The target is a bacterial protein of the YhcH/YjgK/YiaL family. Its site spans strands, loops and a short helical stretch, mixing charged side chains with hydrophobic ones.

Target sequence: MIIDNLKNAKLYYNLNDRMARAFKFLDERDLAKLEVGKHEIEVDNIYASVEEYQTKPKEEGRWEGHRKYLDIQYMIKGQELMGCTDLAGMKVIEEYSQEKDILFLEGEGNFFTIKAGNFAIFMPQDIHMPCRAVDQAESVKKVVVKVKL

The binder is a nanobody, starting as: QVQLVESGGGSVQAGGSLRLSCAASGKTLFISAMGWFRQAPGKEREGVAALRTSDGTTYYADSVKGRFTVSLDNAKNTVYLQMNSLKPEDTALYYCAADYRPGSQLLEVDNYYYWGQGTQVTVSA

Computed backbone of the complex, before any changes:
């Protein structure tokens, strides 16, 4: 898991070309005006999902992992808790779905507050639980950029 | 795991009403979005109505606005679709769907992980 401010995105361009392209997509736009929905950046390899919702308590969340895509989760408006842990000590409760690129797990992890202007990077092996309320439910706008490895 | 079971389909004359029900069971606390979809013969499955469970916000296809109402009974883990002023073009197999993500396009088929088996609605002219 990497947490940083979008102004520092250039530090991560050399991880791979698709991540550089993903961060350039975020930097080149007025994200407050970006429409809710799916935005193709590179067909089959990079897309952004712009979401608006209310955060929910940690107890209503579910741990998830991926195998094909990594996440760049950038907070446009508001804040949320994002949990992260490794696979060790986790119990798989729904097996990996090839179609949806997801598995679900049960266990414990650490939670971090992600505020507007900041992003979190989850590698596929980073087991995560986003969309959690800091203290109480609040409205957020978030973009999740999926980058195929 | 989540299982979805639809009921309430049937045949009705144009101008009539039907109420569809979808009972969710299993690990339902994690559900963040629920919706109704339909597929007419020879057509792609399309979004009809959906809601976000966190705040109750509802979404409707333009073709059903003002006629259909989606609602959730949290105590029964049941989502409803009230269909009024039915038209022959509303004839389709109606599916309930649910997802763990709050979602970005709640009327898009590809955004849903869990699906019911469908209930038939037939509207006669």
């Amino acid at each position: 898991m990497i947490i940083d401010n979008l102004k520092n995105a250039k530090l991560y361009y050399n991880l791979n070309d698709r991540m550089a392209r993903a961060f350039k997509f975020l930097d080149e736009r007025d994200l407050a005006k970006l429409e809710v929905g799916k935005h193709e950046i590179e067909v089959d390899n990079i897309y952004a999902s712009v979401e608006e919702y209310q955060t929910k308590p940690k107890e209503e969340g579910r741990w998830e992992g991926h195998r094909k895509y990594l996440d760049i989760q950038y907070m446009i408006k508001g804040q949320e808790l994002m949990g992260c842990t490794d696979l060790a000590g986790m119990k798989v409760i729904e097996e990996y779905s090839q179609e949806k690129d997801i598995l679900f797990l049960e266990g414990e992890g650490n939670f971090f507050t992600i505020k507007a202007g900041n992003f979190a990077i989850f590698m596929p092996q980073d087991i995560h639980m986003p969309c959690r309320a800091v203290d109480q439910a609040e409205s957020v706008k978030k973009v999740v950029v999926k980058v195929k490895l | 795991q989540v299982q979805l079971v639809e009921s309430g389909g049937g045949s009705v004359q144009a101008g009539g009403s039907l109420r569809l029900s979808c009972a969710a069971s299993g690990k339902t606390l994690f559900i963040s979005a629920m919706g109704w979809f339909r597929q007419a013969p020879g057509k792609e499955r399309e979004g009809v109505a959906a809601l976000r469970t966190s705040d109750g916000t509802t979404y409707y296809a333009d073709s059903v606005k003002g006629r259909f109402t989606v609602s959730l009974d949290n105590a029964k883990n049941t989502v409803y679709l009230q269909m009024n002023s039915l038209k022959p073009e509303d004839t389709a197999l109606y599916y309930c769907a649910a997802d763990y993500r709050p979602g970005s396009q709640l009327l898009e088929v590809d955004n849903y992980y869990y699906w019911g088996q469908g209930t038939q609605v037939t509207v006669s002219a």

Structures are computed, and every gain, loss or tie in binding comes from calculation rather than measurement. Each variant is compared with the template, the best design so far. Numbering is sequential along each chain, and residues belong to the binder unless marked as the target's.

## Variant 1

Problem: Pro102 in CDR3 rests against target Tyr53 and Cys131. What does Pro102 to Phe do?

Solution: Predicted affinity falls sharply, and no reliable pose emerges. Phenylalanine may be too bulky, or the loop may need proline's rigidity.

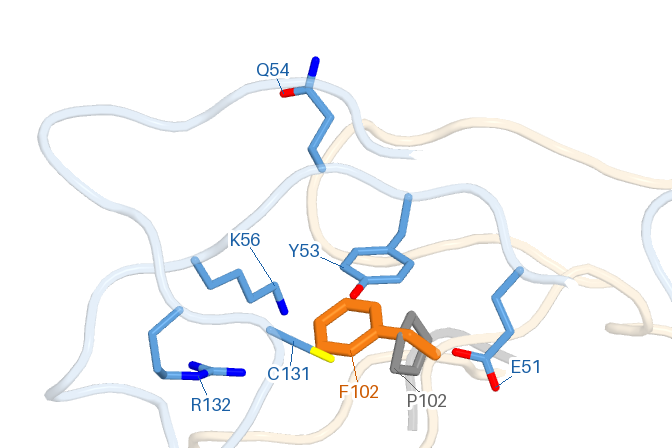
Pro102 to Phe, overlaid on the template pose near target Tyr53 and Cys131, with the old side chain gray, the new orange and target residues blue. In every panel, a dashed line is a polar contact in that particular model; the text goes by what most predictions agree on, which may be fewer bonds.

## Variant 2

Problem: Leu29 touches target Glu60, Ser54 and Asp55 meet target Gln54, and Ser104 contacts target Gly37, Ser49 and Glu51. What follows from Leu29 to Ile, Ser54 to Ala, Asp55 to Tyr and Ser104 to Arg?

Solution: The calculation strongly disfavors the set. The binder's placement is uncertain, and no single edit can be blamed.

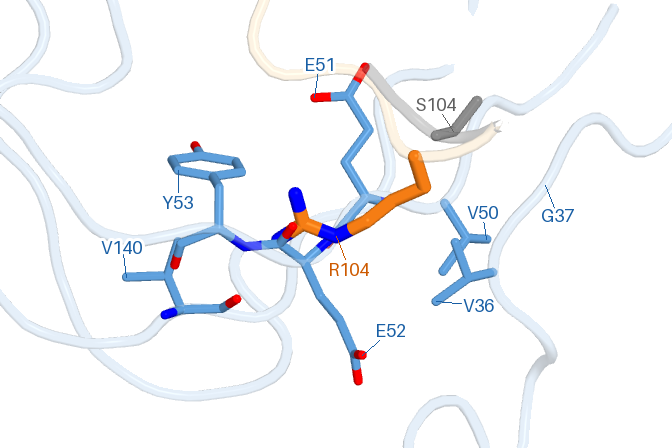
Ser104 to Arg, overlaid on the template pose near target Gly37 and Glu51.

## Variant 3

Problem: The backbone of Asp110 in CDR3 hydrogen-bonds to target Lys100. Does Asp110 to Glu matter?

Solution: It ranks about the same, so the template stays. The bond persists, as expected of a backbone contact, though Ser54 slips off target Lys56.

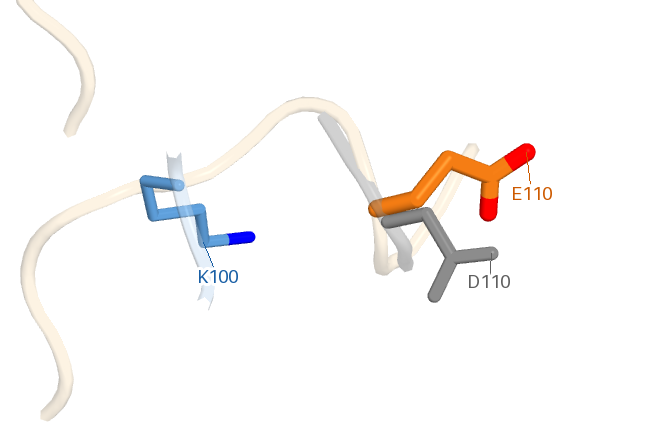
Asp110 to Glu beside target Lys100.

## Variant 4

Problem: In CDR1, Leu29 touches target Glu60 and Phe30 touches target Arg62. How do Leu29 to Asp, Phe30 to Thr, Pro102 to Tyr and Asp110 to Glu fare together?

Solution: They rank far worse, without a dependable pose. An aromatic at 102 is again suspect, and Asp29 might repel target Glu60.

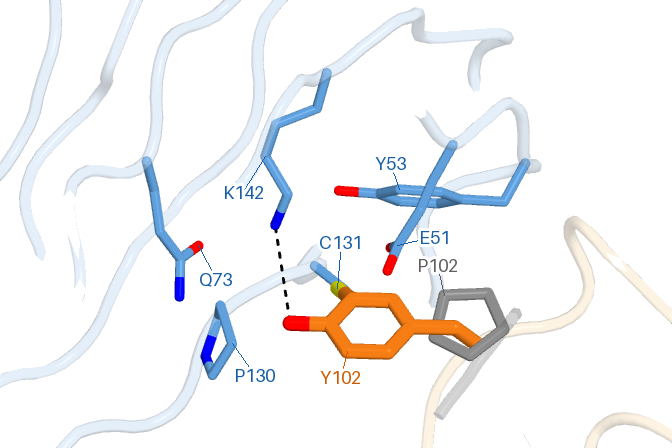
Pro102 to Tyr near target Tyr53, Pro130 and Cys131.

## Variant 5

Problem: Tyr100 lies against target Ile102 and Phe104, while Ser32 and Gly103 only graze the target. What about Ser32 to Asp, Tyr100 to Asn, Pro102 to Asn and Gly103 to Tyr?

Solution: The combination is predicted to impair binding. Its pose is unresolved, but the polar asparagines plausibly sacrifice hydrophobic packing.

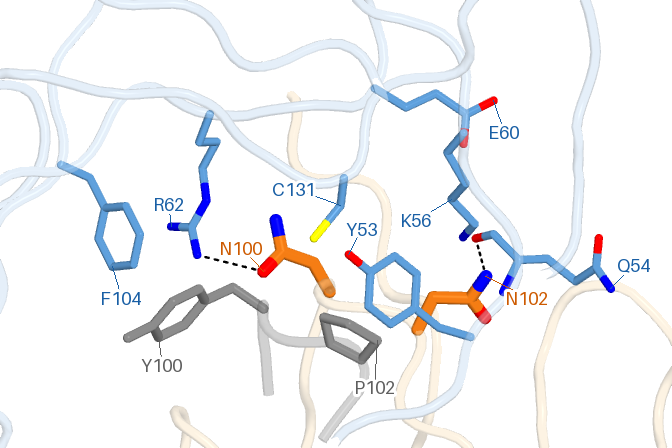
Pro102 to Asn and Tyr100 to Asn near target Tyr53, Phe104 and Cys131.

## Variant 6

Problem: Ser54 in CDR2 touches target Gln54 and Lys56. What does Ser54 to Asp do?

Solution: Predicted affinity rises, and this becomes the template. Asp54 lies against target Gln54 and hydrogen-bonds to its backbone. Carboxylates are good acceptors, which may outweigh losing Ile31's bond to target Lys56 and Asp55's contact with target Gln54.

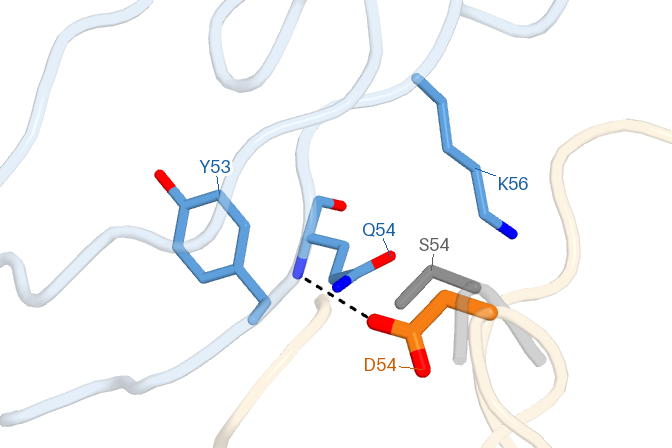
Ser54 to Asp beside target Tyr53, Gln54 and Lys56.

## Variant 7

Problem: Gly103 now shares a backbone hydrogen bond with target Glu52, and Pro102 still meets target Tyr53 and Cys131. How do Leu29 to Ala, Pro102 to Leu, Gly103 to Leu and Asp110 to Asn fare?

Solution: The variant ranks worse. Ala29 and Asn110 hold no lasting contacts and both leucines merely brush the target, suggesting losses across the interface.

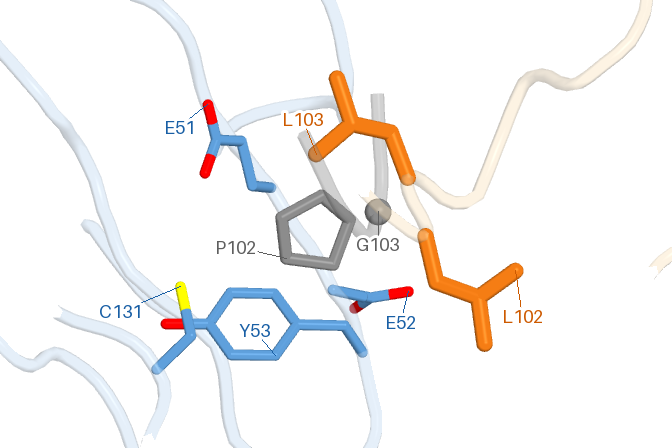
Pro102 to Leu and Gly103 to Leu near target Glu51, Glu52 and Tyr53.

## Variant 8

Problem: Given Gly103's bond to target Glu52, what does Gly103 to Asn do alone?

Solution: Predicted affinity hardly moves, and the template stays. That bond and some packing disappear, perhaps offset by new contacts with target Lys56 and a hydrogen bond from Tyr100 to target Glu64.

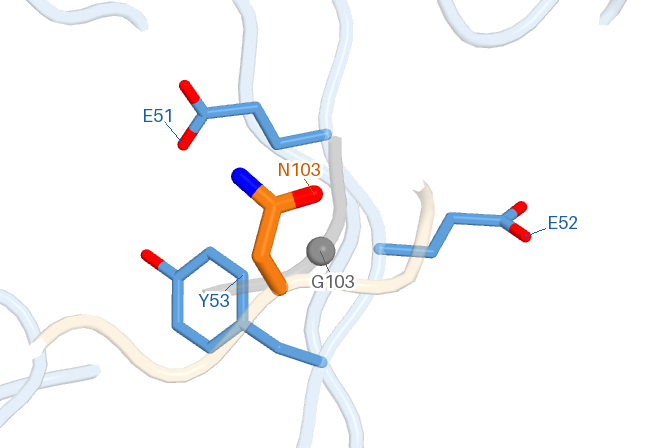
Gly103 to Asn beside target Glu51, Glu52 and Tyr53.

## Variant 9

Problem: Tyr114 in CDR3 hydrogen-bonds to target Arg62 and Glu94 and leans on the latter. What follows from Tyr114 to Leu?

Solution: It is predicted to destabilize the complex greatly, and no trustworthy pose remains. The likely cause is that leucine offers neither ring nor hydroxyl.

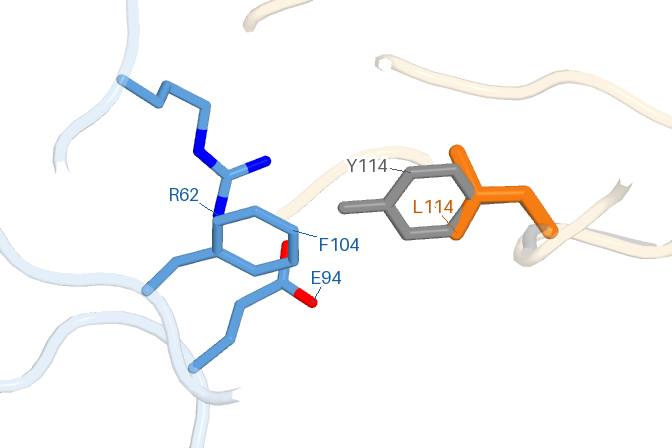
Tyr114 to Leu, overlaid on the template pose near target Arg62 and Glu94.

## Variant 10

Problem: Phe30 contacts target Arg62, Ser32 grazes target Lys56, and Gln105 meets target Val36 and Gly37. What about Phe30 to Arg, Ser32 to Asn, Gly103 to Asn and Gln105 to Glu?

Solution: Predicted affinity falls steeply, with no settled pose. Asn103 is tolerated alone, so suspicion rests on the others. Arg30, for example, could repel target Arg62.

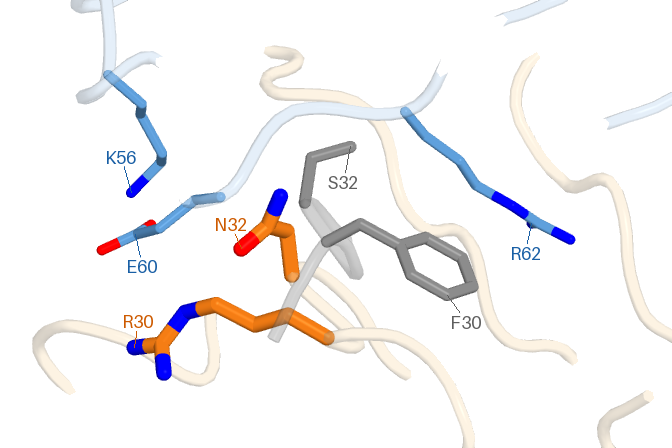
Phe30 to Arg and Ser32 to Asn near target Lys56, Glu60 and Arg62.

## Variant 11

Problem: Tyr114 links target Arg62 and Glu94. How does Tyr114 to Phe fare?

Solution: It is heavily disfavored by the calculation and cannot be placed reliably. Only the hydroxyl is removed, so its hydrogen bonds appear crucial.

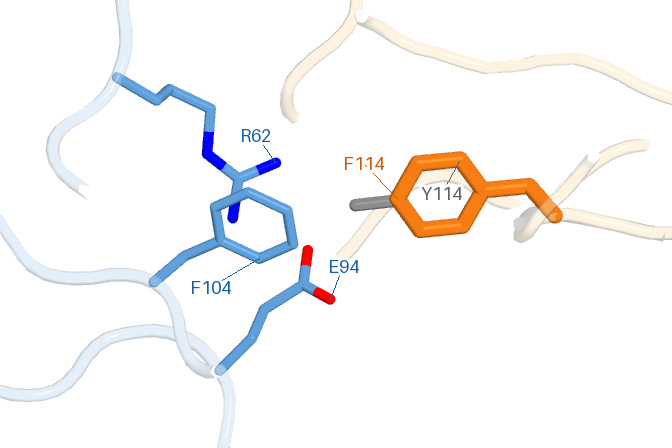
Tyr114 to Phe, overlaid on the template pose near target Arg62 and Glu94.

## Variant 12

Problem: Leu29 rests on target Glu60. What does Leu29 to Tyr do?

Solution: It ranks far better and becomes the template. Tyr29 covers both target Glu60 and Arg62, probably because a broad ring can lie along both long side chains. Elsewhere, Pro102 gains contact with target Lys56 and Gln105 leaves target Gly37.

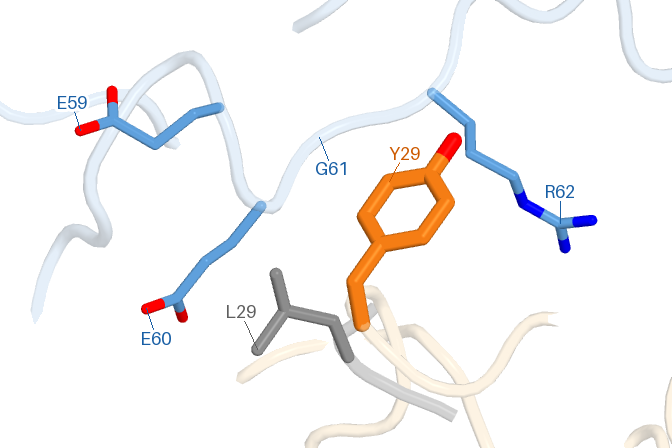
Leu29 to Tyr beside target Glu60 and Arg62.

## Variant 13

Problem: Tyr29 and Tyr114 both engage target Arg62, while Asp110 and Tyr112 now just skim target Lys100. What follows from Tyr29 to His, Asp110 to Glu, Tyr112 to Gln and Tyr114 to Asp?

Solution: The set is predicted to impair binding severely, and its pose is uncertain. Judging by the single edits at 114, losing that tyrosine could suffice.

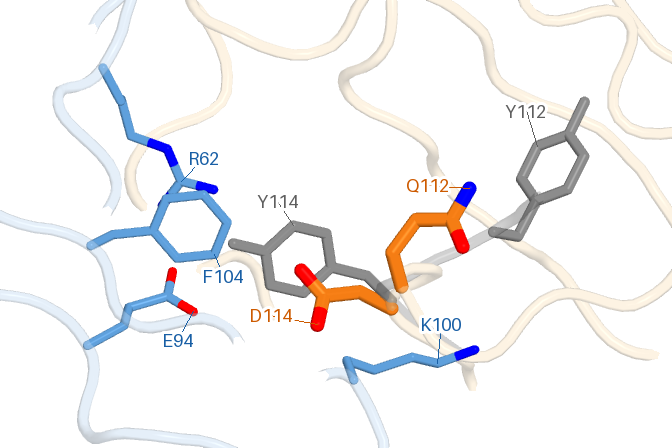
Tyr114 to Asp and Tyr112 to Gln, overlaid on the template pose near target Arg62, Glu94 and Lys100.

## Variant 14

Problem: Ser32 touches target Lys56, Asp99 has no steady partner, Tyr100 meets target Phe104, and Gly103 grazes target Glu51 through Tyr53. What about Ser32 to Asp, Asp99 to Asn, Tyr100 to His and Gly103 to Arg?

Solution: The calculation favors the set, which becomes the template. Asp32 forms a salt bridge with target Lys56, while Arg103 and the unedited Arg101 both pair with target Glu51. His100 keeps a ring against target Phe104. Matching charges probably help, though no edit is isolated.

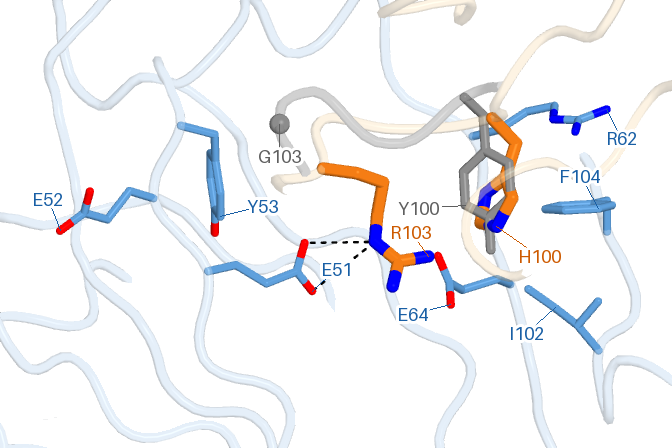
Tyr100 to His and Gly103 to Arg near target Glu51, Glu64 and Phe104.

## Variant 15

Problem: Tyr29 and Phe30 touch target Arg62, Tyr112's backbone bonds to target Lys100, and Tyr113 covers target Lys100, Ile102 and Phe104. How do Tyr29 to Leu, Phe30 to Tyr, Tyr112 to Gln and Tyr113 to Phe fare?

Solution: They rank far worse. Tyr30 and Gln112 add contacts, but Leu29 misses target Arg62, Phe113 makes only a backbone bond, and the salt bridges to target Glu51 vanish. Undoing Tyr29 likely explains part of the drop.

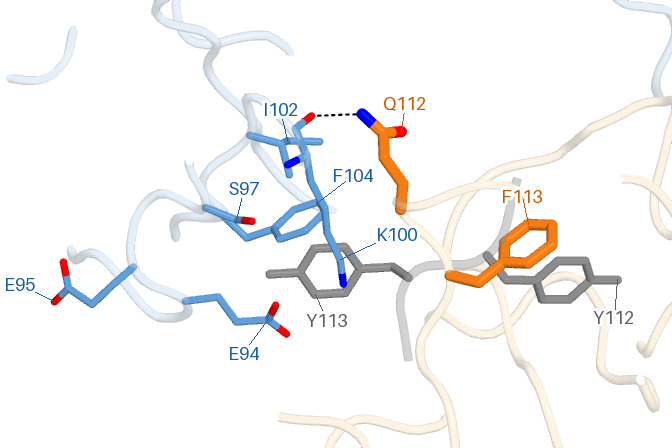
Tyr113 to Phe and Tyr112 to Gln near target Lys100, Ile102 and Phe104.

## Variant 16

Problem: Asp110 lightly touches target Lys100. What does Asp110 to Glu do in this template?

Solution: Predicted binding is essentially unchanged, and Asp110 stays. Glu110 only brushes target Lys38 and Lys100, suggesting a peripheral position.

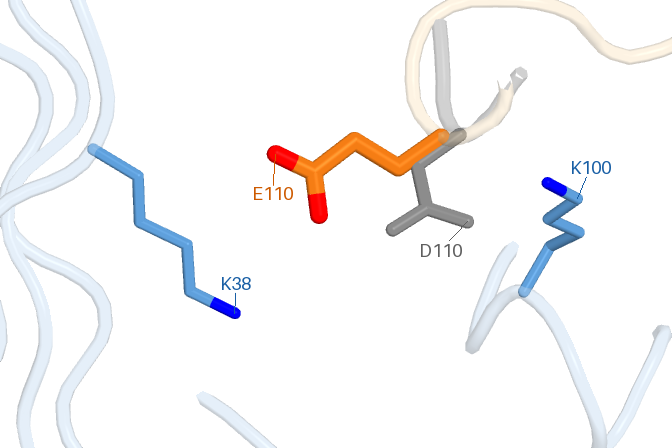
Asp110 to Glu near target Lys38 and Lys100.

## Variant 17

Problem: Arg52 in CDR2 now scarcely reaches target Glu52. Does Arg52 to Lys matter?

Solution: The ranking is about level, so Arg52 remains. Lysine makes no lasting contact, but it keeps the charge and there is apparently little to lose.

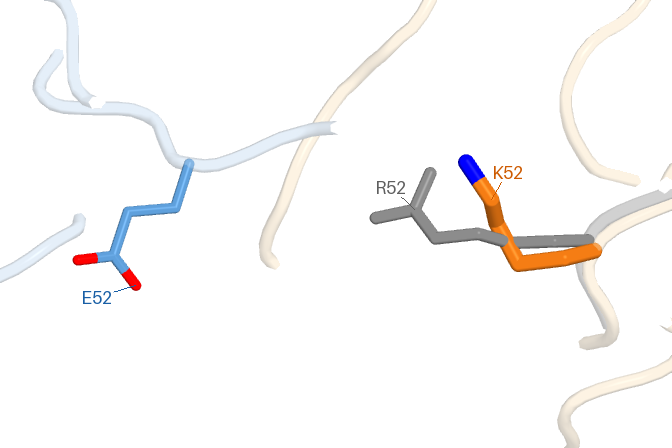
Arg52 to Lys near target Glu52.

## Variant 18

Problem: Lys27 in CDR1 grazes target Glu106. What follows from Lys27 to Phe?

Solution: Predicted affinity falls. Phe27 finds no steady partner, while His100 gains contact with target Ile102. These contacts do not explain the result, though a longer-range charge attraction may be lost.

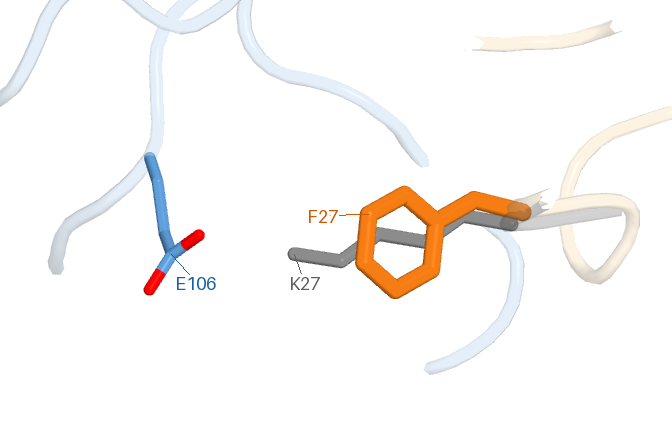
Lys27 to Phe near target Glu106.

## The design and its lessons

Variant 14 is the best overall, ranking far better than the start with a confidently predicted interface. It carries Leu29 to Tyr, Ser32 to Asp, Ser54 to Asp, Asp99 to Asn, Tyr100 to His and Gly103 to Arg.

Final sequence: QVQLVESGGGSVQAGGSLRLSCAASGKTYFIDAMGWFRQAPGKEREGVAALRTDDGTTYYADSVKGRFTVSLDNAKNTVYLQMNSLKPEDTALYYCAANHRPRSQLLEVDNYYYWGQGTQVTVSA

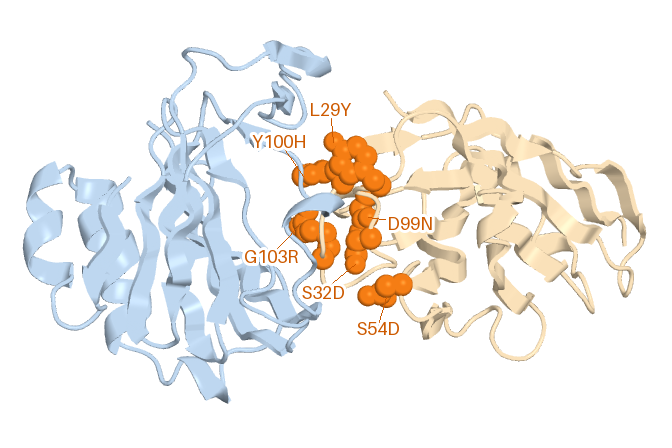
The final complex, with the target pale blue, the binder pale orange and side chains that differ from the start as orange spheres.

The predictions most clearly favor Tyr29 across target Glu60 and Arg62, compact Pro102 against target Tyr53 and Cys131, and Tyr114 with its hydroxyl bonded to target Arg62 and Glu94. Asp54 is also favored as a single edit, although it is not among the final design's main contacts.

With support only from combined edits, they favor an acid at 32 facing target Lys56, arginines at 101 and 103 facing target Glu51, a ring at 30 on target Arg62, and rings at 100 and 113 on target Phe104.

Like-charged swaps at 52 and 110 make little predicted difference. The calculations argue against putting bulk at 102, removing the hydroxyl at 114, or trading Lys27 for phenylalanine.